The binder covers a patch of the molybdopterin synthase sulfur carrier subunit from Candidatus Thermoplasmatota where two helices run into loops, mixing charged side chains with hydrophobic ones and exposed backbone. It is a nanobody that uses both its framework and its three CDR loops. All structures and binding effects here are predictions, and none of the designs was made or tested.

Target sequence: MPKILLFSTLREKLGIKELQLEVEGTVLDILREMEKIGYPVGDLVLKDGKVKRGFIILVNGKNIVHLEGLSTRVGVADKVAIFPPAGGG

Starting nanobody: QVQLQESGGGLVQPGGSLRLSCIASGRISSIYAVGWFRQVPGKERTFVSGIRWSGGSTYYVNSVKGRFTISRDRAKNTVYLQMNSLKPEDTAVYYCAANYLGRPYSYWGQGTQVTVSS

Computed backbone of the complex, before any changes:
Amino acid sequence: MPKILLFSTLREKLGIKELQLEVEGTVLDILREMEKIGYPVGDLVLKDGKVKRGFIILVNGKNIVHLEGLSTRVGVADKVAIFPPAGGG
Amino acid sequence: QVQLQESGGGLVQPGGSLRLSCIASGRISSIYAVGWFRQVPGKERTFVSGIRWSGGSTYYVNSVKGRFTISRDRAKNTVYLQMNSLKPEDTAVYYCAANYLGRPYSYWGQGTQVTVSS
């Protein structure tokens, strides 16, 4: 199961620091599953289907902008880390 | 050991309004947030709106922003969901749920039916 890690103000806003999800798919699929179970991370980090300026999404330590973006595939052993803009915003 | 009980569902015409209530009892001092979820027949339960128990910060999924308002009355240990401008697509069983800090939503009410139909 992929492990999802939330940092800084995302952790505070959503009240959770990590989850393991029973879903495989793209980063976008992961964000949709989180919303479905009560953690609308996608609404905080996406605007018009794109990652908002300043947010960082890593898959196994690599920024998805250097991979396939929101279409980057996430497997059962992968870790997804999500950071808000620097300065807690 | 948190118990949640919803009320306020019913049949309403498109464009109408309903106010759902969720009364919390038990060990409520540890609640971090209360959320409303909904489930359409044949589909999985999905998040609608949430409120932080302390501080009162609110959140809404995009499909309900501007139409639904979540609020709480701490004296009555009650969370409300005011649903305005209801559409047939809002028809579902609505559940309230609670979590503790660092934990998934794990305390659930039994649900209340909302039907939006002519």

Numbering is sequential along each chain, not by an antibody scheme. Every substitution is in the binder, and each round is compared with the running best, initially the starting nanobody.

## Round 1

In CDR1, Tyr32 hydrogen-bonds to the backbone of target Glu12 and rests on target Gly15, which Tyr100 in CDR3 only grazes. What do Y32R and Y100W do?

Result: The design ranks worse and is dropped. It has no reliable placement on the target, so contacts cannot explain the loss.

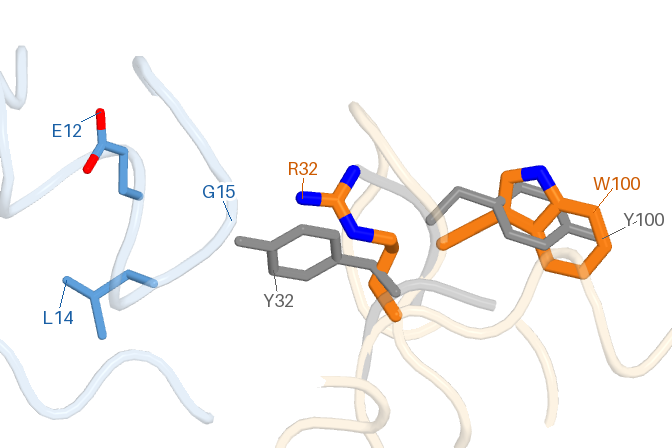
Y32R and Y100W near target Glu12, Leu14 and Gly15, with old side chains gray, new ones orange and target residues blue. The close-ups each come from a single predicted structure, whose polar contacts are dashed; the text follows the consensus of the predictions, so the two can differ.

## Round 2

Arg52 in CDR2 skims target Glu12 and Lys13, while the backbone of Arg103 in CDR3 hydrogen-bonds to target Tyr39. How do R52Q and R103E fare?

Result: The design ranks far better and becomes the running best. Gln52 hydrogen-bonds to the target's Glu12 backbone, Glu103 keeps the backbone bond, and Tyr32 now meets target Leu14. Shedding positive charge may ease the approach to target Lys13, though neither substitution can be credited alone.

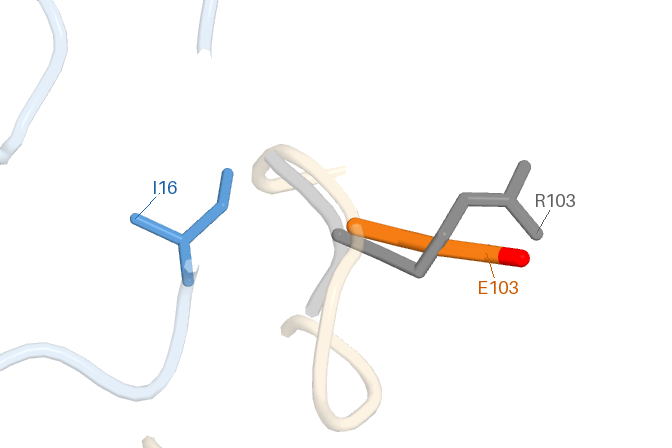
R103E beside target Ile16.

## Round 3

Tyr32 bonds to the backbone of target Glu12 and lies against Leu14 and Gly15; Pro104 in CDR3 brushes target Ile16 and Tyr39. What follows from Y32F and P104G?

Result: The ranking is essentially unchanged, and neither is kept. Phe32 retains the packing but lacks the bonding hydroxyl. Gly104 makes little contact, and binder Asn99 and Glu103 lose their bonds to target Tyr39.

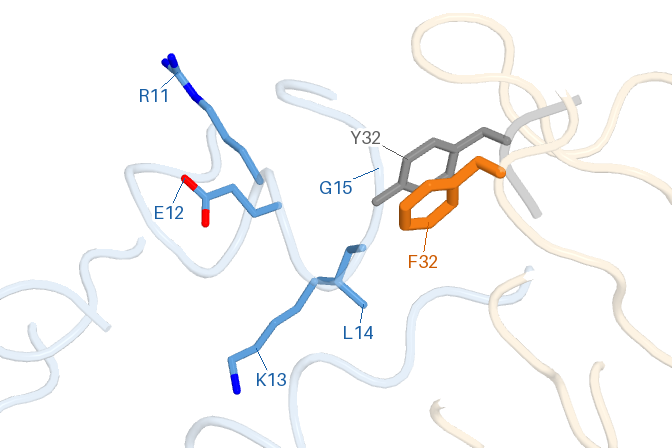
Y32F with target residues Arg11 through Gly15.

## Round 4

With Tyr32 still on target Glu12, Leu14 and Gly15, and Pro104 skimming target Ile16 and Tyr39, what about Y32F and P104L?

Result: The modelled interface improves, giving a new running best. Phe32 keeps its packing, Leu104 settles against target Ile16, Leu19 and Tyr39, and binder Tyr59 gains a bond to the target's Lys13 backbone. Only position 104 differs from round 3, so leucine outperforms glycine here, probably by covering that hydrophobic cluster.

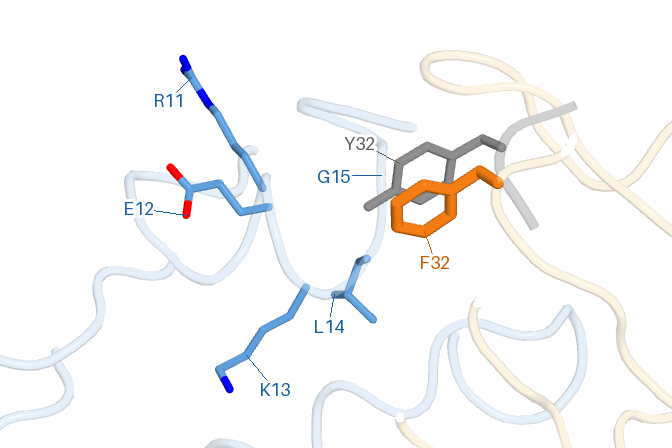
Y32F alongside target Arg11 through Gly15.

## Round 5

Gly102 in CDR3 forms a backbone-to-backbone hydrogen bond with target Gly15, and Glu103 now only grazes target Gly15, Ile16 and Tyr39. What is the effect of G102I and E103Y?

Result: The pair is computed to be strongly unfavorable and is discarded. No dependable pose emerges; the added bulk may disturb this part of the loop.

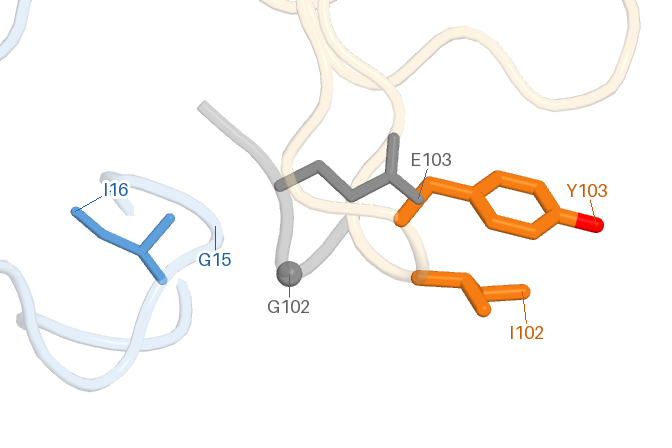
G102I and E103Y laid onto the earlier pose, by target Gly15 and Ile16.

## Round 6

At the same positions, one bonded to target Gly15 and one lightly touching the target, how do G102K and E103L compare?

Result: The design ranks far worse, with no trustworthy pose. Replacing an acid and adding a lysine makes CDR3 more positive, which may matter.

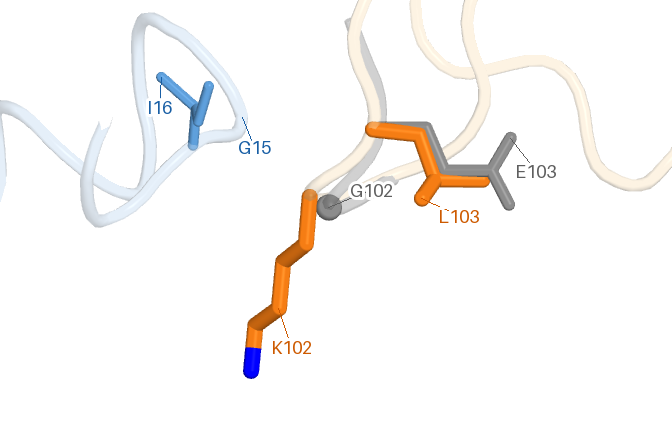
G102K and E103L near target Gly15 and Ile16.

## Round 7

Phe32 rests on target Leu14 and Gly15, and Glu103 skims Gly15, Ile16 and Tyr39 of the target. What happens with F32Y and E103Q?

Result: These modest chemical changes are predicted to destabilize the complex greatly, leaving its geometry uncertain. Earlier designs accommodated Tyr32, so suspicion falls on the lost negative charge.

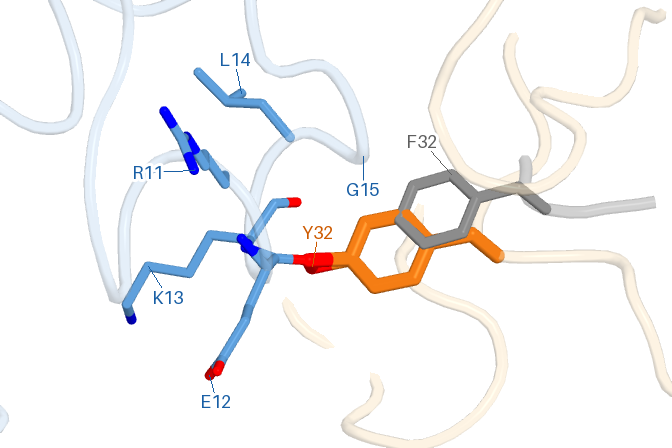
F32Y with target Arg11 through Gly15.

## Round 8

Phe32 covers target Leu14 and Gly15, and Leu101 in CDR3 also leans on that glycine. What do F32Y and L101P bring?

Result: The design is predicted to bind more weakly and is set aside. Tyr32 regains its bond to the target's Glu12 backbone, but Pro101 scarcely reaches Gly15. Proline may constrain the loop awkwardly, and the extra bond does not secure a gain.

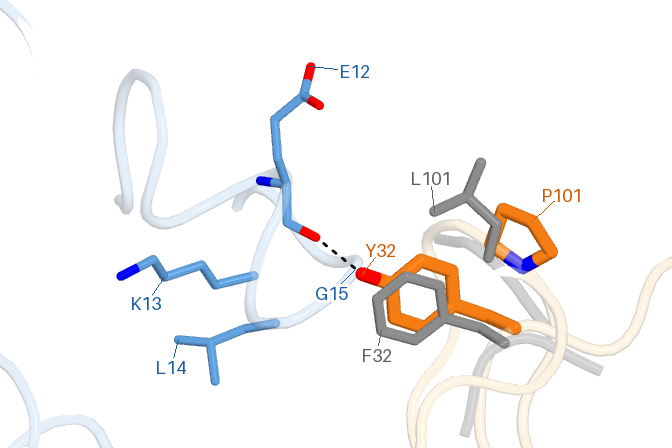
F32Y and L101P beside target Glu12 through Gly15.

## Round 9

Leu104 contacts target Ile16, Leu19 and Tyr39, while its neighbor Tyr105 lies on target Gly38 and Tyr39. Where do L104P and Y105I lead?

Result: The design ranks about level, so the running best stands. Pro104 makes little contact and Asn99 loses its bond to target Tyr39. Ile105 preserves the packing and adds a backbone bond to that tyrosine, perhaps compensating.

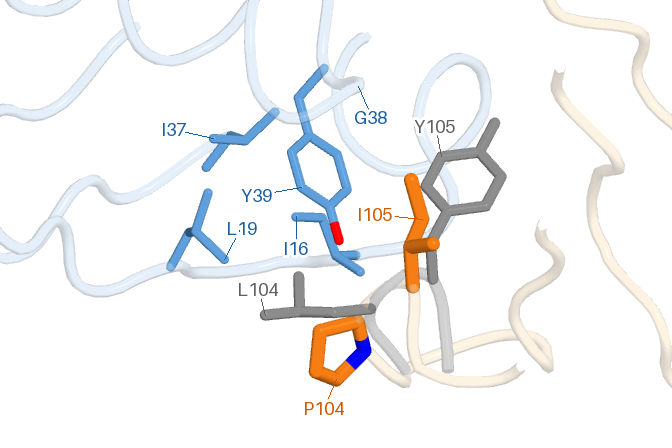
L104P and Y105I among target Ile16, Leu19, Ile37, Gly38 and Tyr39.

## Round 10

Gly102 bonds to target Gly15, and Tyr105 covers target Gly38 and Tyr39. How do G102P and Y105K perform?

Result: The design ranks far worse and cannot be placed with confidence. Proline has no backbone NH to donate, and lysine brings charge to a packing contact; either could be responsible.

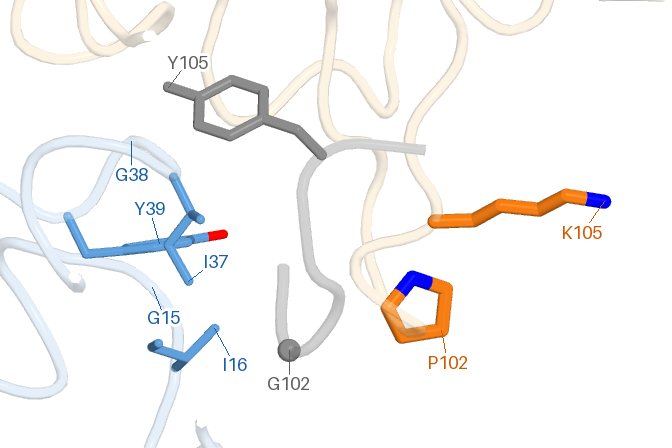
G102P and Y105K overlaid on the earlier pose, near target Gly15, Ile16, Gly38 and Tyr39.

## Round 11

Phe32 sits on target Leu14 and Gly15, with Gly102 bonded to the latter. What comes of F32L and G102S?

Result: The combination is computed to be highly unfavorable, and its pose is unresolved. Leucine may cover this stretch less well than a flat ring, though serine could also contribute.

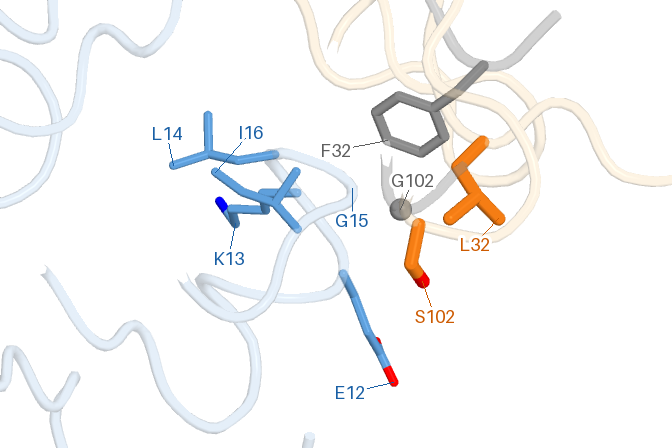
F32L and G102S along target Glu12 through Ile16.

## Round 12

The rings of Phe32 and Tyr105 lie on target Leu14 and Gly15, and on target Gly38 and Tyr39, respectively. What do F32L and Y105K do together?

Result: Predicted binding is much weaker, without a credible pose. Losing both rings may remove too much packing surface.

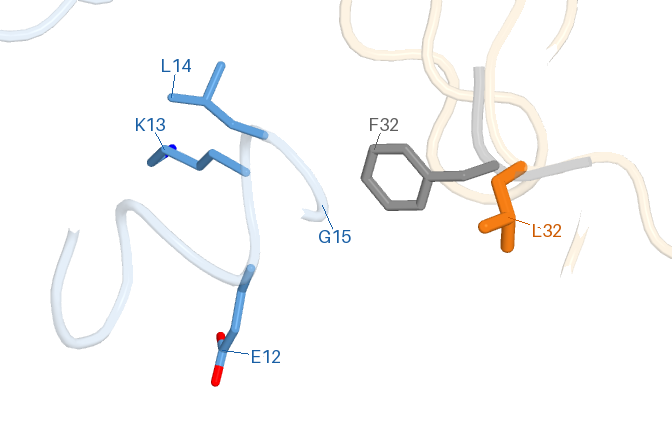
F32L placed on the earlier pose, beside target Glu12 through Gly15.

## Round 13

In CDR3, Asn99 hydrogen-bonds to target Tyr39 and Leu101 rests on target Gly15. How does the complex respond to N99D and L101A?

Result: It is predicted to be greatly destabilized, with no settled arrangement. Aspartate swaps a neutral amide for a charge, and alanine offers less hydrophobic surface; their effects cannot be separated.

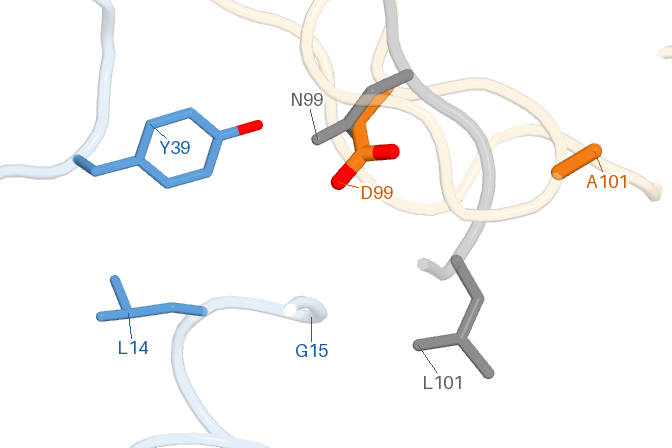
N99D and L101A superimposed on the earlier pose, with target Leu14, Gly15 and Tyr39.

## Round 14

In the running best, Gln52 bonds to the backbone of target Lys13, and Gly102 to that of target Gly15. What changes with Q52Y and G102L?

Result: The modelled interface deteriorates sharply. Both bonds survive, Tyr52 adds packing on target Lys13 and Leu14, and Leu102 reaches target Ile16. However, binder Phe47 loses contact with target Lys36, and Tyr59 loses its Lys13 bond. The larger side chains may shift the whole nanobody.

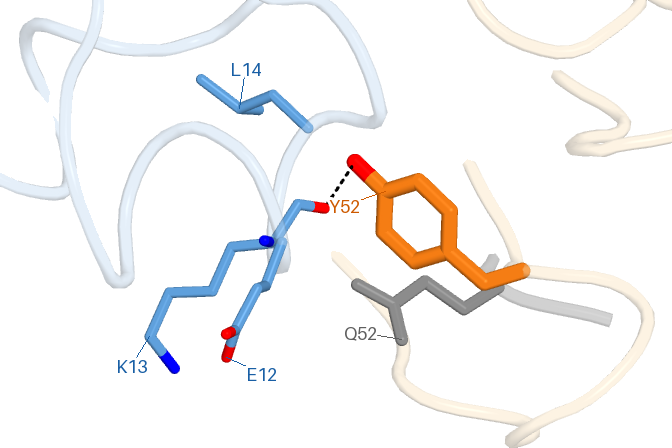
Q52Y by target Glu12, Lys13 and Leu14.

## Round 15

Phe32 meets target Leu14 and Gly15; Tyr59 in CDR2 bonds to the target's Lys13 backbone and lies against its Pro40. What about F32Y and Y59K?

Result: The design ranks far worse, and its position is uncertain. Round 8 retained a pose with Tyr32, so losing the ring on target Pro40 is the likelier cause.

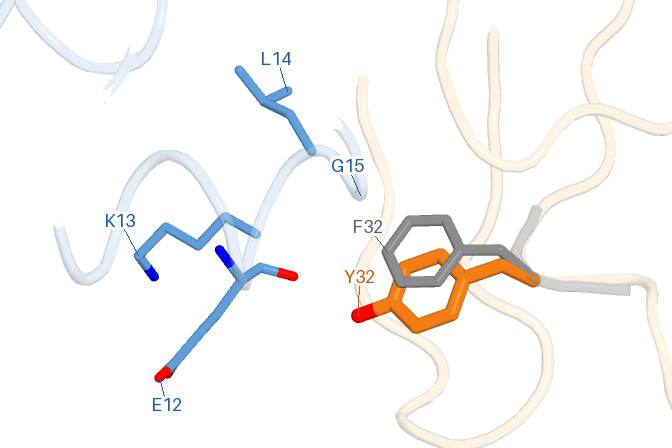
F32Y laid onto the earlier pose, near target Glu12 through Gly15.

## Round 16

Glu103 brushes target Gly15, Ile16 and Tyr39, and Tyr105 rests on target Gly38 and Tyr39. How do E103M and Y105N fare?

Result: They are computed to be very unfavorable, yielding no reliable pose. Removing the acid or putting a small polar residue at a packing site could each be costly.

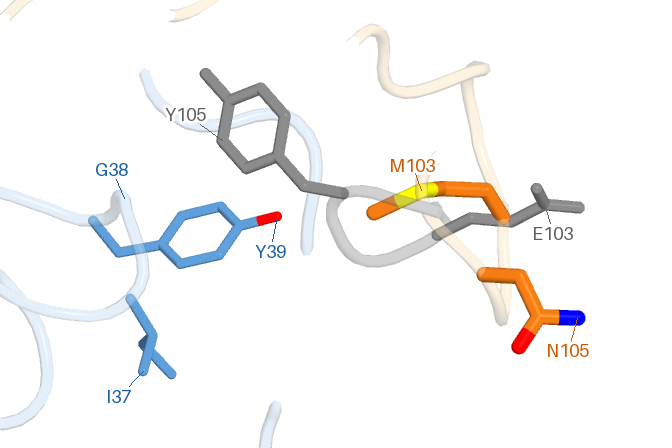
E103M and Y105N overlaid on the earlier pose, by target Ile37, Gly38 and Tyr39.

## Round 17

Gln52 and Gly102 bond to the target backbone at Lys13 and Gly15, respectively. What is the effect of Q52K and G102I?

Result: Binding is predicted to weaken greatly, and the pose is unclear. Lysine restores positive charge near target Lys13, but Ile102 could equally be responsible.

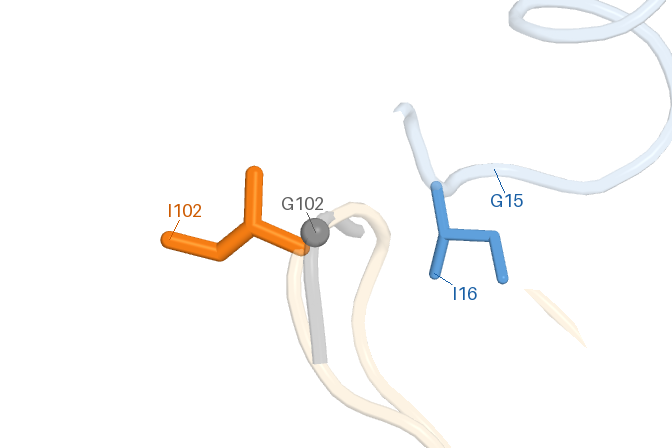
G102I placed on the earlier pose, next to target Gly15 and Ile16.

## Round 18

With Gly102 bonded to target Gly15 and Glu103 just touching the target beside it, what do G102R and E103I do?

Result: The design ranks far worse and lacks a dependable pose. As in round 6, a more positive CDR3 is a possible cause.

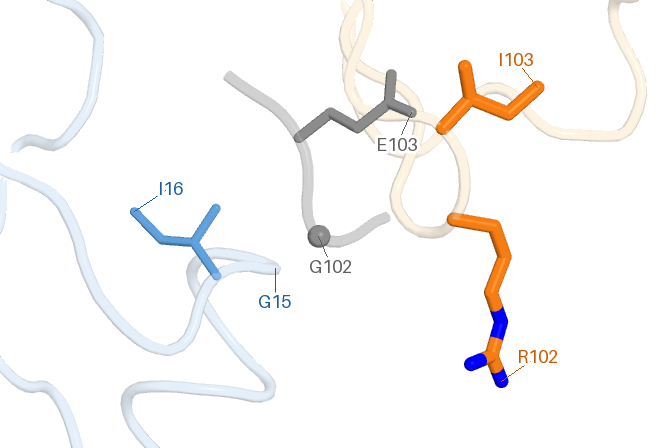
G102R and E103I superimposed on the earlier pose, with target Gly15 and Ile16.

## Round 19

Leu101 leans on target Gly15, and Gly102 bonds to its backbone. What follows from L101V and G102N?

Result: The design is predicted to bind more tightly and becomes the running best. Val101 only grazes target Gly15, and Tyr59 loses its Lys13 bond, but Asn102 keeps the Gly15 bond and adds one to the backbone of target Lys17. Asparagine may suit this spot because it offers an amide and, like glycine, tolerates unusual backbone angles. Valine's share is unknown.

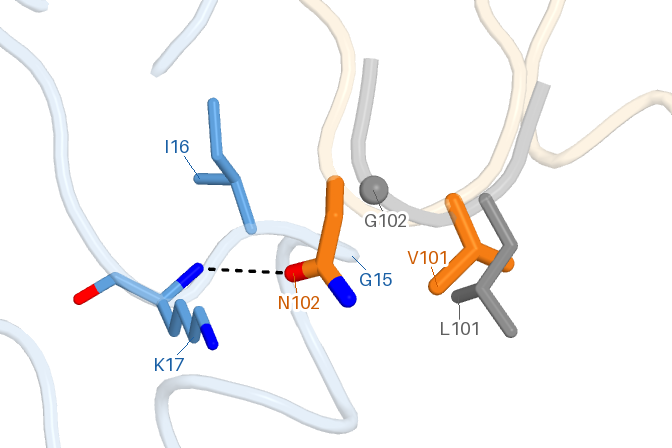
L101V and G102N beside target Gly15, Ile16 and Lys17.

## What this target wants

The round 19 design is the overall best. It carries Y32F, R52Q, L101V, G102N, R103E and P104L, and ranks far better than the start, with a confidently modelled interface.

Final nanobody: QVQLQESGGGLVQPGGSLRLSCIASGRISSIFAVGWFRQVPGKERTFVSGIQWSGGSTYYVNSVKGRFTISRDRAKNTVYLQMNSLKPEDTAVYYCAANYVNELYSYWGQGTQVTVSS

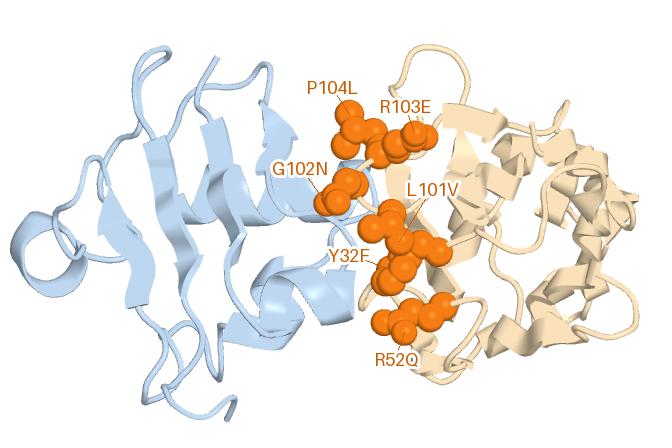
The final complex, with the target pale blue, the binder pale orange and side chains that differ from the start as orange spheres.

Along target Lys13 to Lys17, the predictions favor a ring at binder position 32 and amides at 52 and 102 that bond to exposed backbone. Around target Ile16, Gly38 and Tyr39, they favor hydrophobic side chains such as Leu104 and Tyr105, although proline and isoleucine there do about as well as a pair. Asn99 and the Glu103 backbone bond to target Tyr39, and Tyr59 covers target Pro40.

The framework, never varied, supplies the rest: binder Phe37, Thr46, Phe47 and Val61 pack along target Glu35 to Pro40, and Glu44 forms a salt bridge with target Lys36.

Since substitutions always came in pairs, the cautions are inferences. The predictions disfavor replacing Glu103, adding positive charge at the interface, leucine at 32, lysine or asparagine at 105, and anything tried at 102 other than glycine or asparagine.